Fitting a minibinder to a C2H2 zinc finger protein

A chain of zinc fingers presents an extended surface on which charged side chains, hydrophobic patches and exposed backbone lie close together. A binder must cover the nonpolar parts while compensating each polar group it takes out of water. Here the target is a C2H2-type zinc finger protein from Strongyloidea, and the binder is a helical miniprotein of 70 residues. Every structure and binding effect described is predicted by computation, not measured.

Target sequence: MDEQSTSAENHQCQACGRLFSLEGSLILHVDRMHSGARPYPCTWPDCEKSFPSSELLRKHLRNTHQPAKYICARCGAGFDLSEPYKIHLRQHDGIRPYTCSICLRKFTSRAVCRRHRASHNKNP

Starting binder: SSENSKEAYYFFQRLYQAYIGEDNEDKAEKYIKENFTEELLKLLKKFKSRYLDEDQQEDMMNFILKVISQ

Computed backbone of the complex, before any changes:
């Protein structure tokens, strides 16, 4: 007895914020109302496809290139672990929580900051 | 080809996870030594800032070059 088969996925128009339950409806809307804008390019090497929403880009990546646990909605980068994915998202948000105590340069990840800081000791 | 691009992508994924995510230089070094090709390096250079910020790019590329020069 299947009482619910509906996904919580929505296809949001990037230009105006309107939500669509069907990807075809979003595509028609963008084509008619926003001149066919495709602001979500696939980042896979040698792929030149672009999409009107991050959800459509994710579907393309999953179906065409690779299964990944975490797929960045902004650029399509795929990750198998959550920590690398969270670090990557900081790049998009401009968040750099780790500061080198020697030169005060800021970094998105502890590992990169640690290795950067160590380079000051090698060649001060 | 798209098969070389898939291989480059998977190599990058595992290297990123080991080197940046886990901070495990020994695992990252072993993975590079077992899988590195010059074609892969060319493809990694084409991986734009879409995946890595400038600090991560410098950090990772310096490590790769160090490992392959040994």

Each variant is made from, and compared with, the template: the best design so far, initially the starting binder.

If the binder is given I20L+D59A, it is predicted to bind the target far worse. In the template, Ile20 on helix 1 and Asp59 on helix 4 lie against target Val112, and Asp59 pairs with target Arg115. The variant cannot be placed reliably on the target, so blaming the lost charge or the altered branching is conjecture.

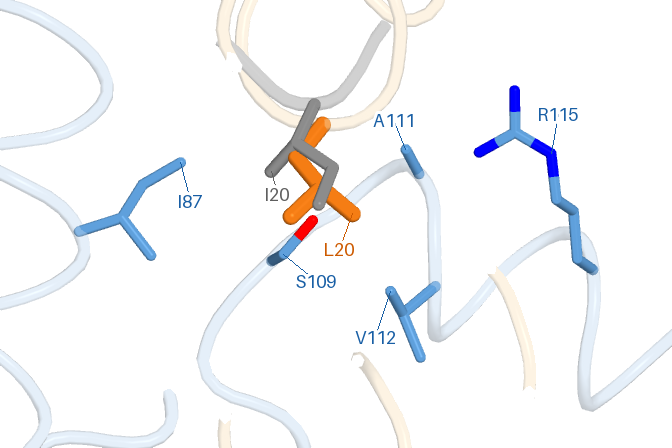
I20L, with the old side chain gray, the new one orange, and target residues including Val112 and Arg115 blue. Dashes in these pictures mark polar contacts in a single prediction; the description keeps to bonds found in a majority of the models.

Should the binder carry Y19E+Y51T, its predicted affinity will fall sharply. Binder Tyr19 rests against and hydrogen-bonds to target Arg115, while Tyr51, on helix 3, covers target Ala77. Again no dependable binding geometry emerges, perhaps because smaller polar groups cannot replace the aromatic surface.

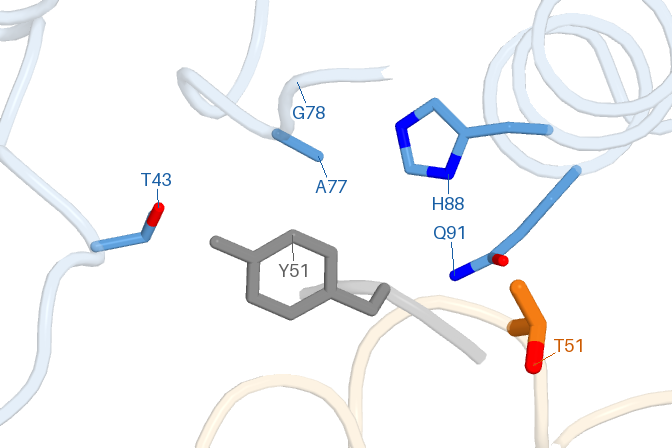
Y51T, laid onto the template's pose, near target Ala77, Gly78 and His88.

In the event of S5A+G21V, affinity is expected to increase. On helix 1, position 5 trades a hydrogen bond to target Asp46 for packing against target Trp44. Binder Gly21 only grazes target Glu83, whereas valine settles against it and neighbouring Pro84. Added nonpolar contact at either site may outweigh binder Ile20 loosening from target Val112. This variant becomes the template.

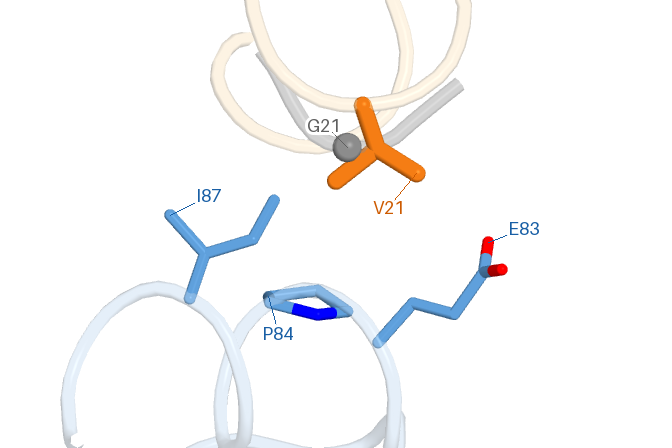
G21V beside target Glu83, Pro84 and Ile87.

If given Y10N+K48A, the binder is predicted to bind better. Tyr10 on helix 1 merely brushes target Asp80, but asparagine hydrogen-bonds to target Gln66. Binder position 48 makes no lasting contact in either form, although its helix 3 neighbours gain packing against target Trp44 and Pro45. Either change could be responsible, and both enter the template.

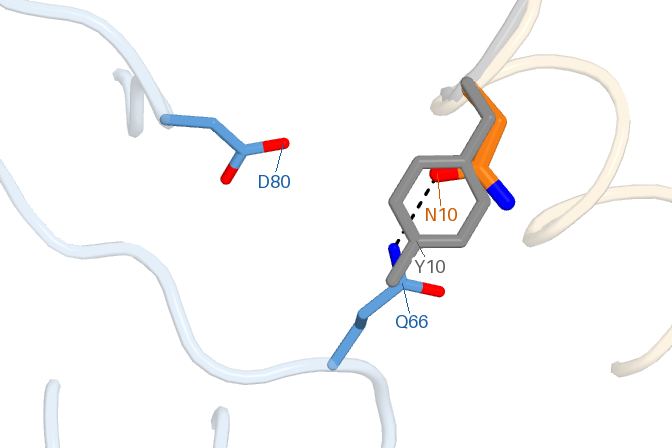
Y10N with target Gln66 and Asp80.

Should the binder carry Q13N+Q17D, its affinity is expected to fall steeply. Both helix 1 side chains shorten. The hydrogen bond from position 13 moves from the backbone of target Gly78 to that of Asp80, and position 17 stays against target Leu81. Reduced reach may matter, as may a new negative charge near target Asp80 and Glu83.

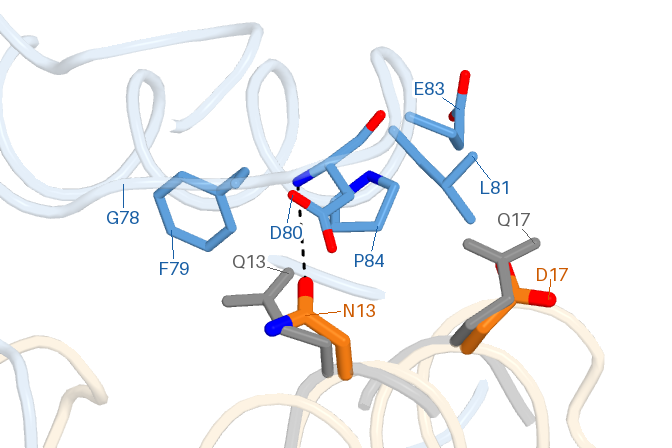
Q13N+Q17D along the target stretch from Gly78 to Pro84.

In the event of A5L+L52F, modelled affinity decreases. Binder Leu5 keeps alanine's contact with target Trp44 and adds Pro45, while binder Lys6 loses that tryptophan. Loop position 52 hardly reaches target Gln91 with either side chain. Since binder Tyr9 also gains interactions, the contacts do not readily explain the decline.

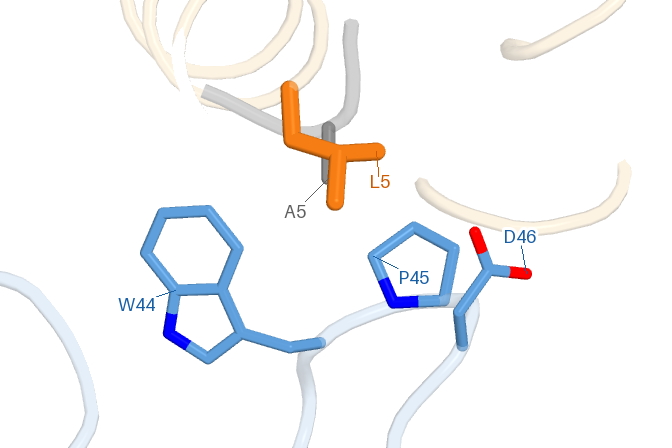
A5L beside target Trp44, Pro45 and Asp46.

If the binder is given Q17M+D53T, it is expected to bind much worse. Position 17 shifts from target Leu81 to Pro84. In the binder's loop, Thr53 still touches target Gln91 but lacks aspartate's hydrogen bonds to that residue and target Thr108, and binder Asp55 parts from target Arg96. Disruption of this polar network is a plausible cause, though methionine may contribute.

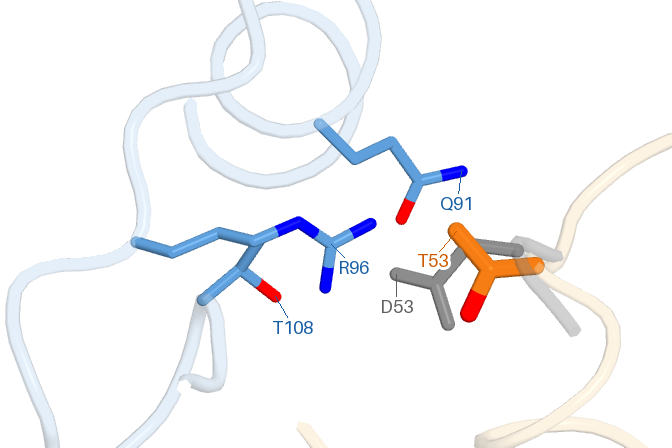
D53T with target Gln91, Arg96 and Thr108.

Should the binder carry Y9L+Y19M, its computed affinity will drop greatly. On helix 1, Leu9 retains target Trp44 but loses the tyrosine's contact with target Gln66. Binder Met19 holds target Arg115 only by a backbone hydrogen bond, without tyrosine's packing or side-chain hydrogen bond. Hydrophobicity alone seems insufficient at one or both sites.

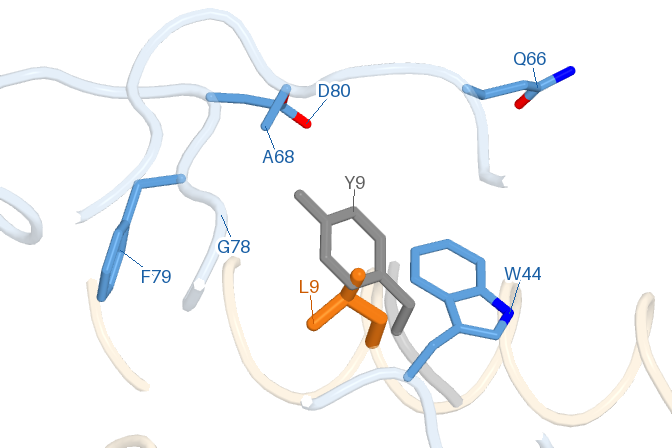
Y9L among target residues including Trp44, Gln66 and Gly78.

With K6T+D55L, affinity is predicted to decrease. Thr6 on helix 1 keeps target Trp44 but, unlike lysine, misses target His65. Leu55 on helix 4 still meets target Phe107 but cannot form aspartate's salt bridges to target Arg96 and Arg105, a basic patch that presumably prefers a carboxylate.

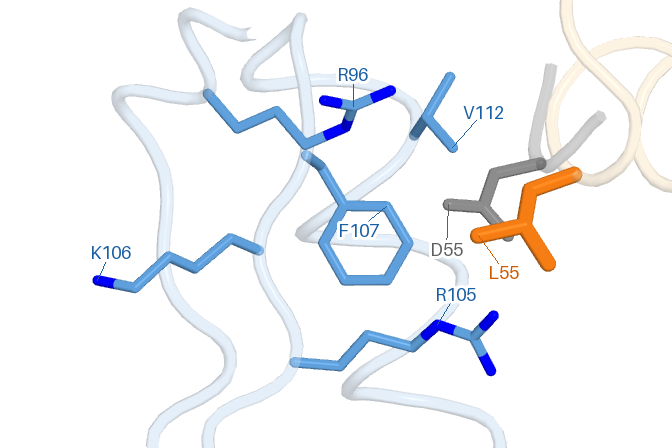
D55L near target Arg96, Arg105 and Phe107.

If given I20F+D23N, the binder is expected to bind worse. Phenylalanine reaches target Val112, which the template's Ile20 only skims. In the following loop, neutral Asn23 gives up aspartate's salt bridges to target Arg114 and Arg115, a loss that may exceed any gain in packing.

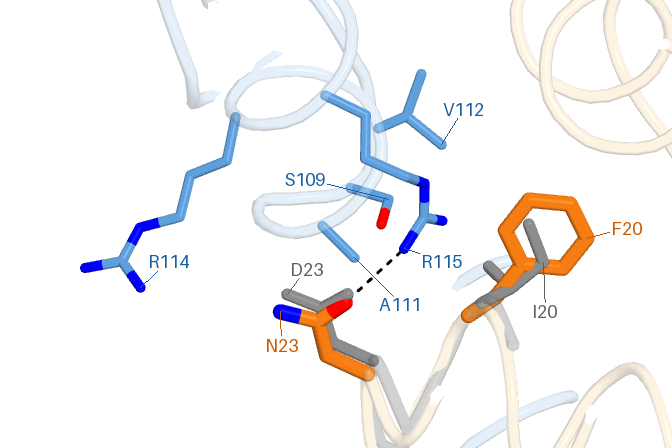
I20F+D23N with target Ala111, Val112, Arg114 and Arg115.

Should the binder carry R50N+Q56S, its predicted affinity will hold about steady. Asn50 on helix 3 preserves arginine's contact with target Thr43 and adds a hydrogen bond to its backbone. Ser56 on helix 4 loses glutamine's bond to target Thr108. These effects may cancel or simply be small, and the template is unchanged.

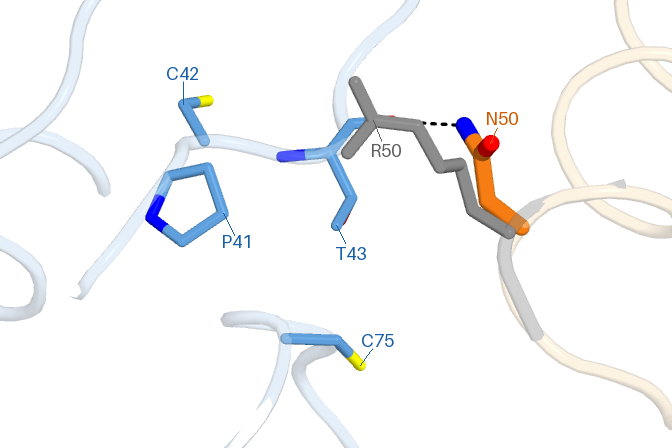
R50N beside target Cys42 and Thr43.

In the event of Y51K+D59A, computed affinity decreases sharply. Binder Lys51 keeps the hydrogen bonds to target Gly78 and His88 and still touches Phe79, but loses the ring's packing on target Ala77 and Gly78. Binder Ala59 forfeits the salt bridge to target Arg115 and scarcely touches Val112. Either loss could account for the result.

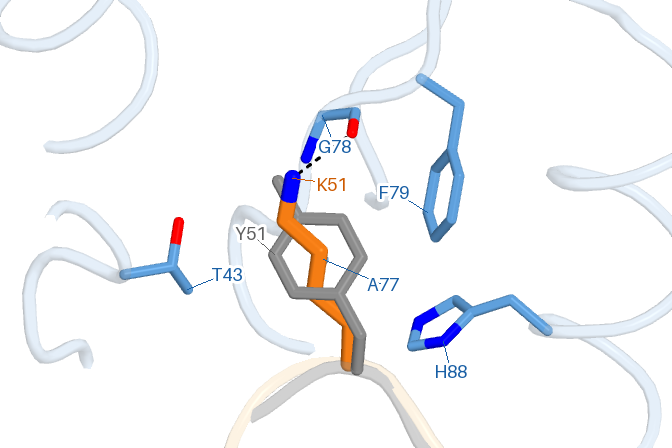
Y51K with target Ala77, Gly78, Phe79 and His88.

If the binder is given Y16Q+L52Q, it is predicted to bind about as well as before. Glutamine at position 16 of helix 1 lies on target Pro84 as tyrosine does, and binder position 52 remains at the fringe of target Gln91. The ring at 16 appears dispensable, but neither change is kept.

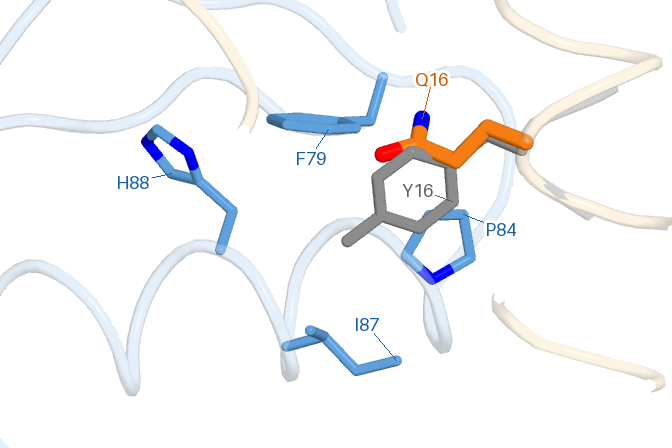
Y16Q near target Phe79 and Pro84.

Should the binder carry Y9W+Y19L, its modelled affinity will fall a long way. Binder Trp9, like leucine earlier, keeps target Trp44 and loses Gln66. Binder Leu19 lies against target Arg115 but has no hydroxyl to bond with it. This suggests that at least one site depends on tyrosine's particular shape and polarity.

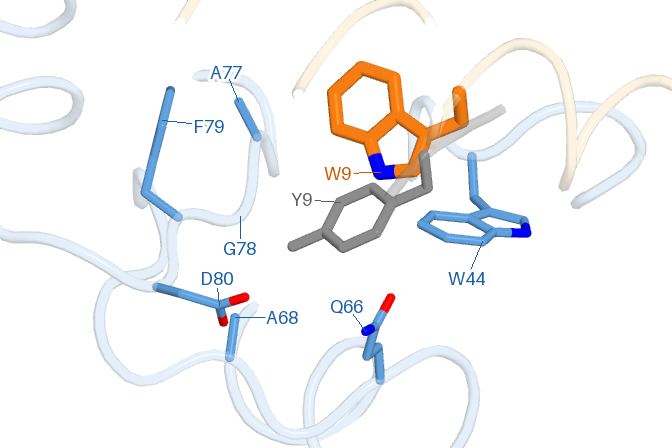
Y9W among target residues including Trp44, Gln66 and Asp80.

In the event of Y16M+I20F, affinity is expected to increase. Flexible Met16 on the binder retains target Pro84 and adds Phe79, while Phe20 turns a glancing contact with target Val112 into steady packing. Binder Gln13 also gains contacts with target Phe79 and Asp80. Helix 1 plausibly fits more closely, this time with the binder's Asp23 intact. Both changes join the template.

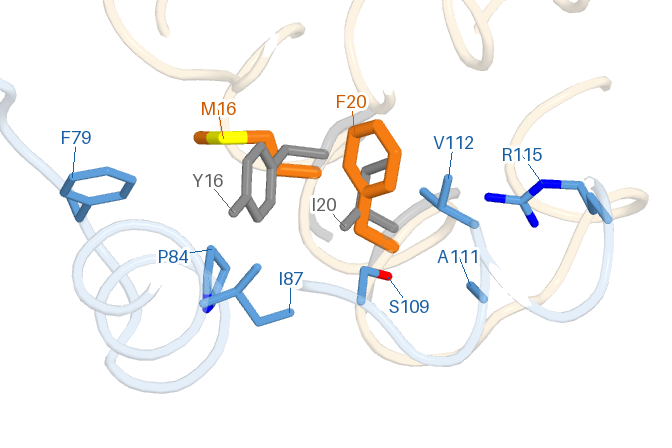
Y16M+I20F with target Phe79, Pro84 and Val112.

If given D23N+L43I, the binder is predicted to bind worse. Position 43 on helix 3 touches target Pro45 either way. Binder Asn23 replaces the salt bridges to target Arg114 and Arg115 with a hydrogen bond to Arg115, and binder Glu25 loses target Arg114. Both variants containing D23N fare worse, which points to the charge without isolating it. The template stays.

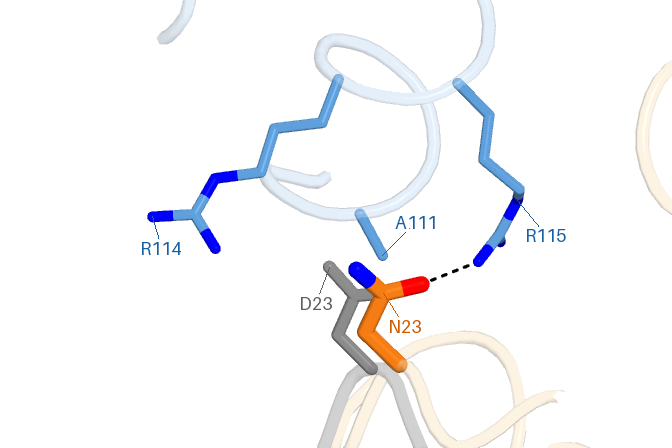
D23N beside target Ala111, Arg114 and Arg115.

The best design carries S5A+Y10N+Y16M+I20F+G21V+K48A. It is predicted to bind far better than the starting binder, through a confidently modelled interface.

Final binder: SSENAKEAYNFFQRLMQAYFVEDNEDKAEKYIKENFTEELLKLLKKFASRYLDEDQQEDMMNFILKVISQ

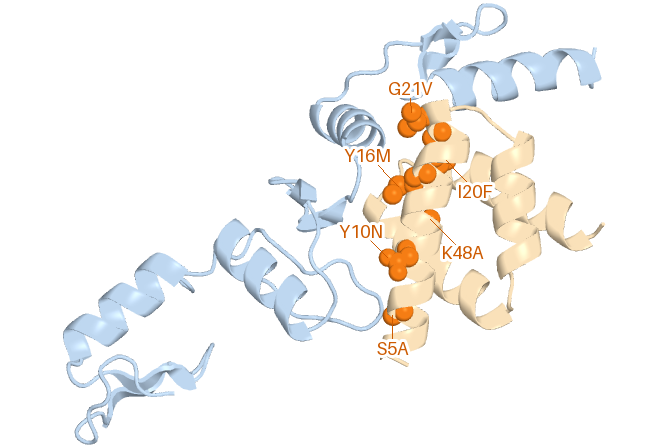
The final complex, with the target pale blue, the binder pale orange and side chains that differ from the start as orange spheres.

Because the changes come in pairs, preferences at single positions remain inferences. The predictions favor carboxylates facing the target's arginines: binder Asp23 for Arg114 and Arg115, Asp59 for Arg115, and Asp55 for Arg96 and Arg105, with binder Asp53 hydrogen-bonding nearby. They also favor keeping tyrosines at binder positions 9, 19 and 51, glutamines at 13 and 17, and lysine at 6.

Along helix 1, the favored combination is alanine at 5 against target Trp44, asparagine at 10 for target Gln66, and methionine, phenylalanine and valine at 16, 20 and 21 over target Phe79, Val112 and Pro84. Binder positions 16, 50 and 56 appear to allow some variety. The changes to avoid are neutralizing the interface aspartates, replacing the three favored tyrosines, and shortening the glutamines or adding an acid beside the target's Asp80 and Glu83.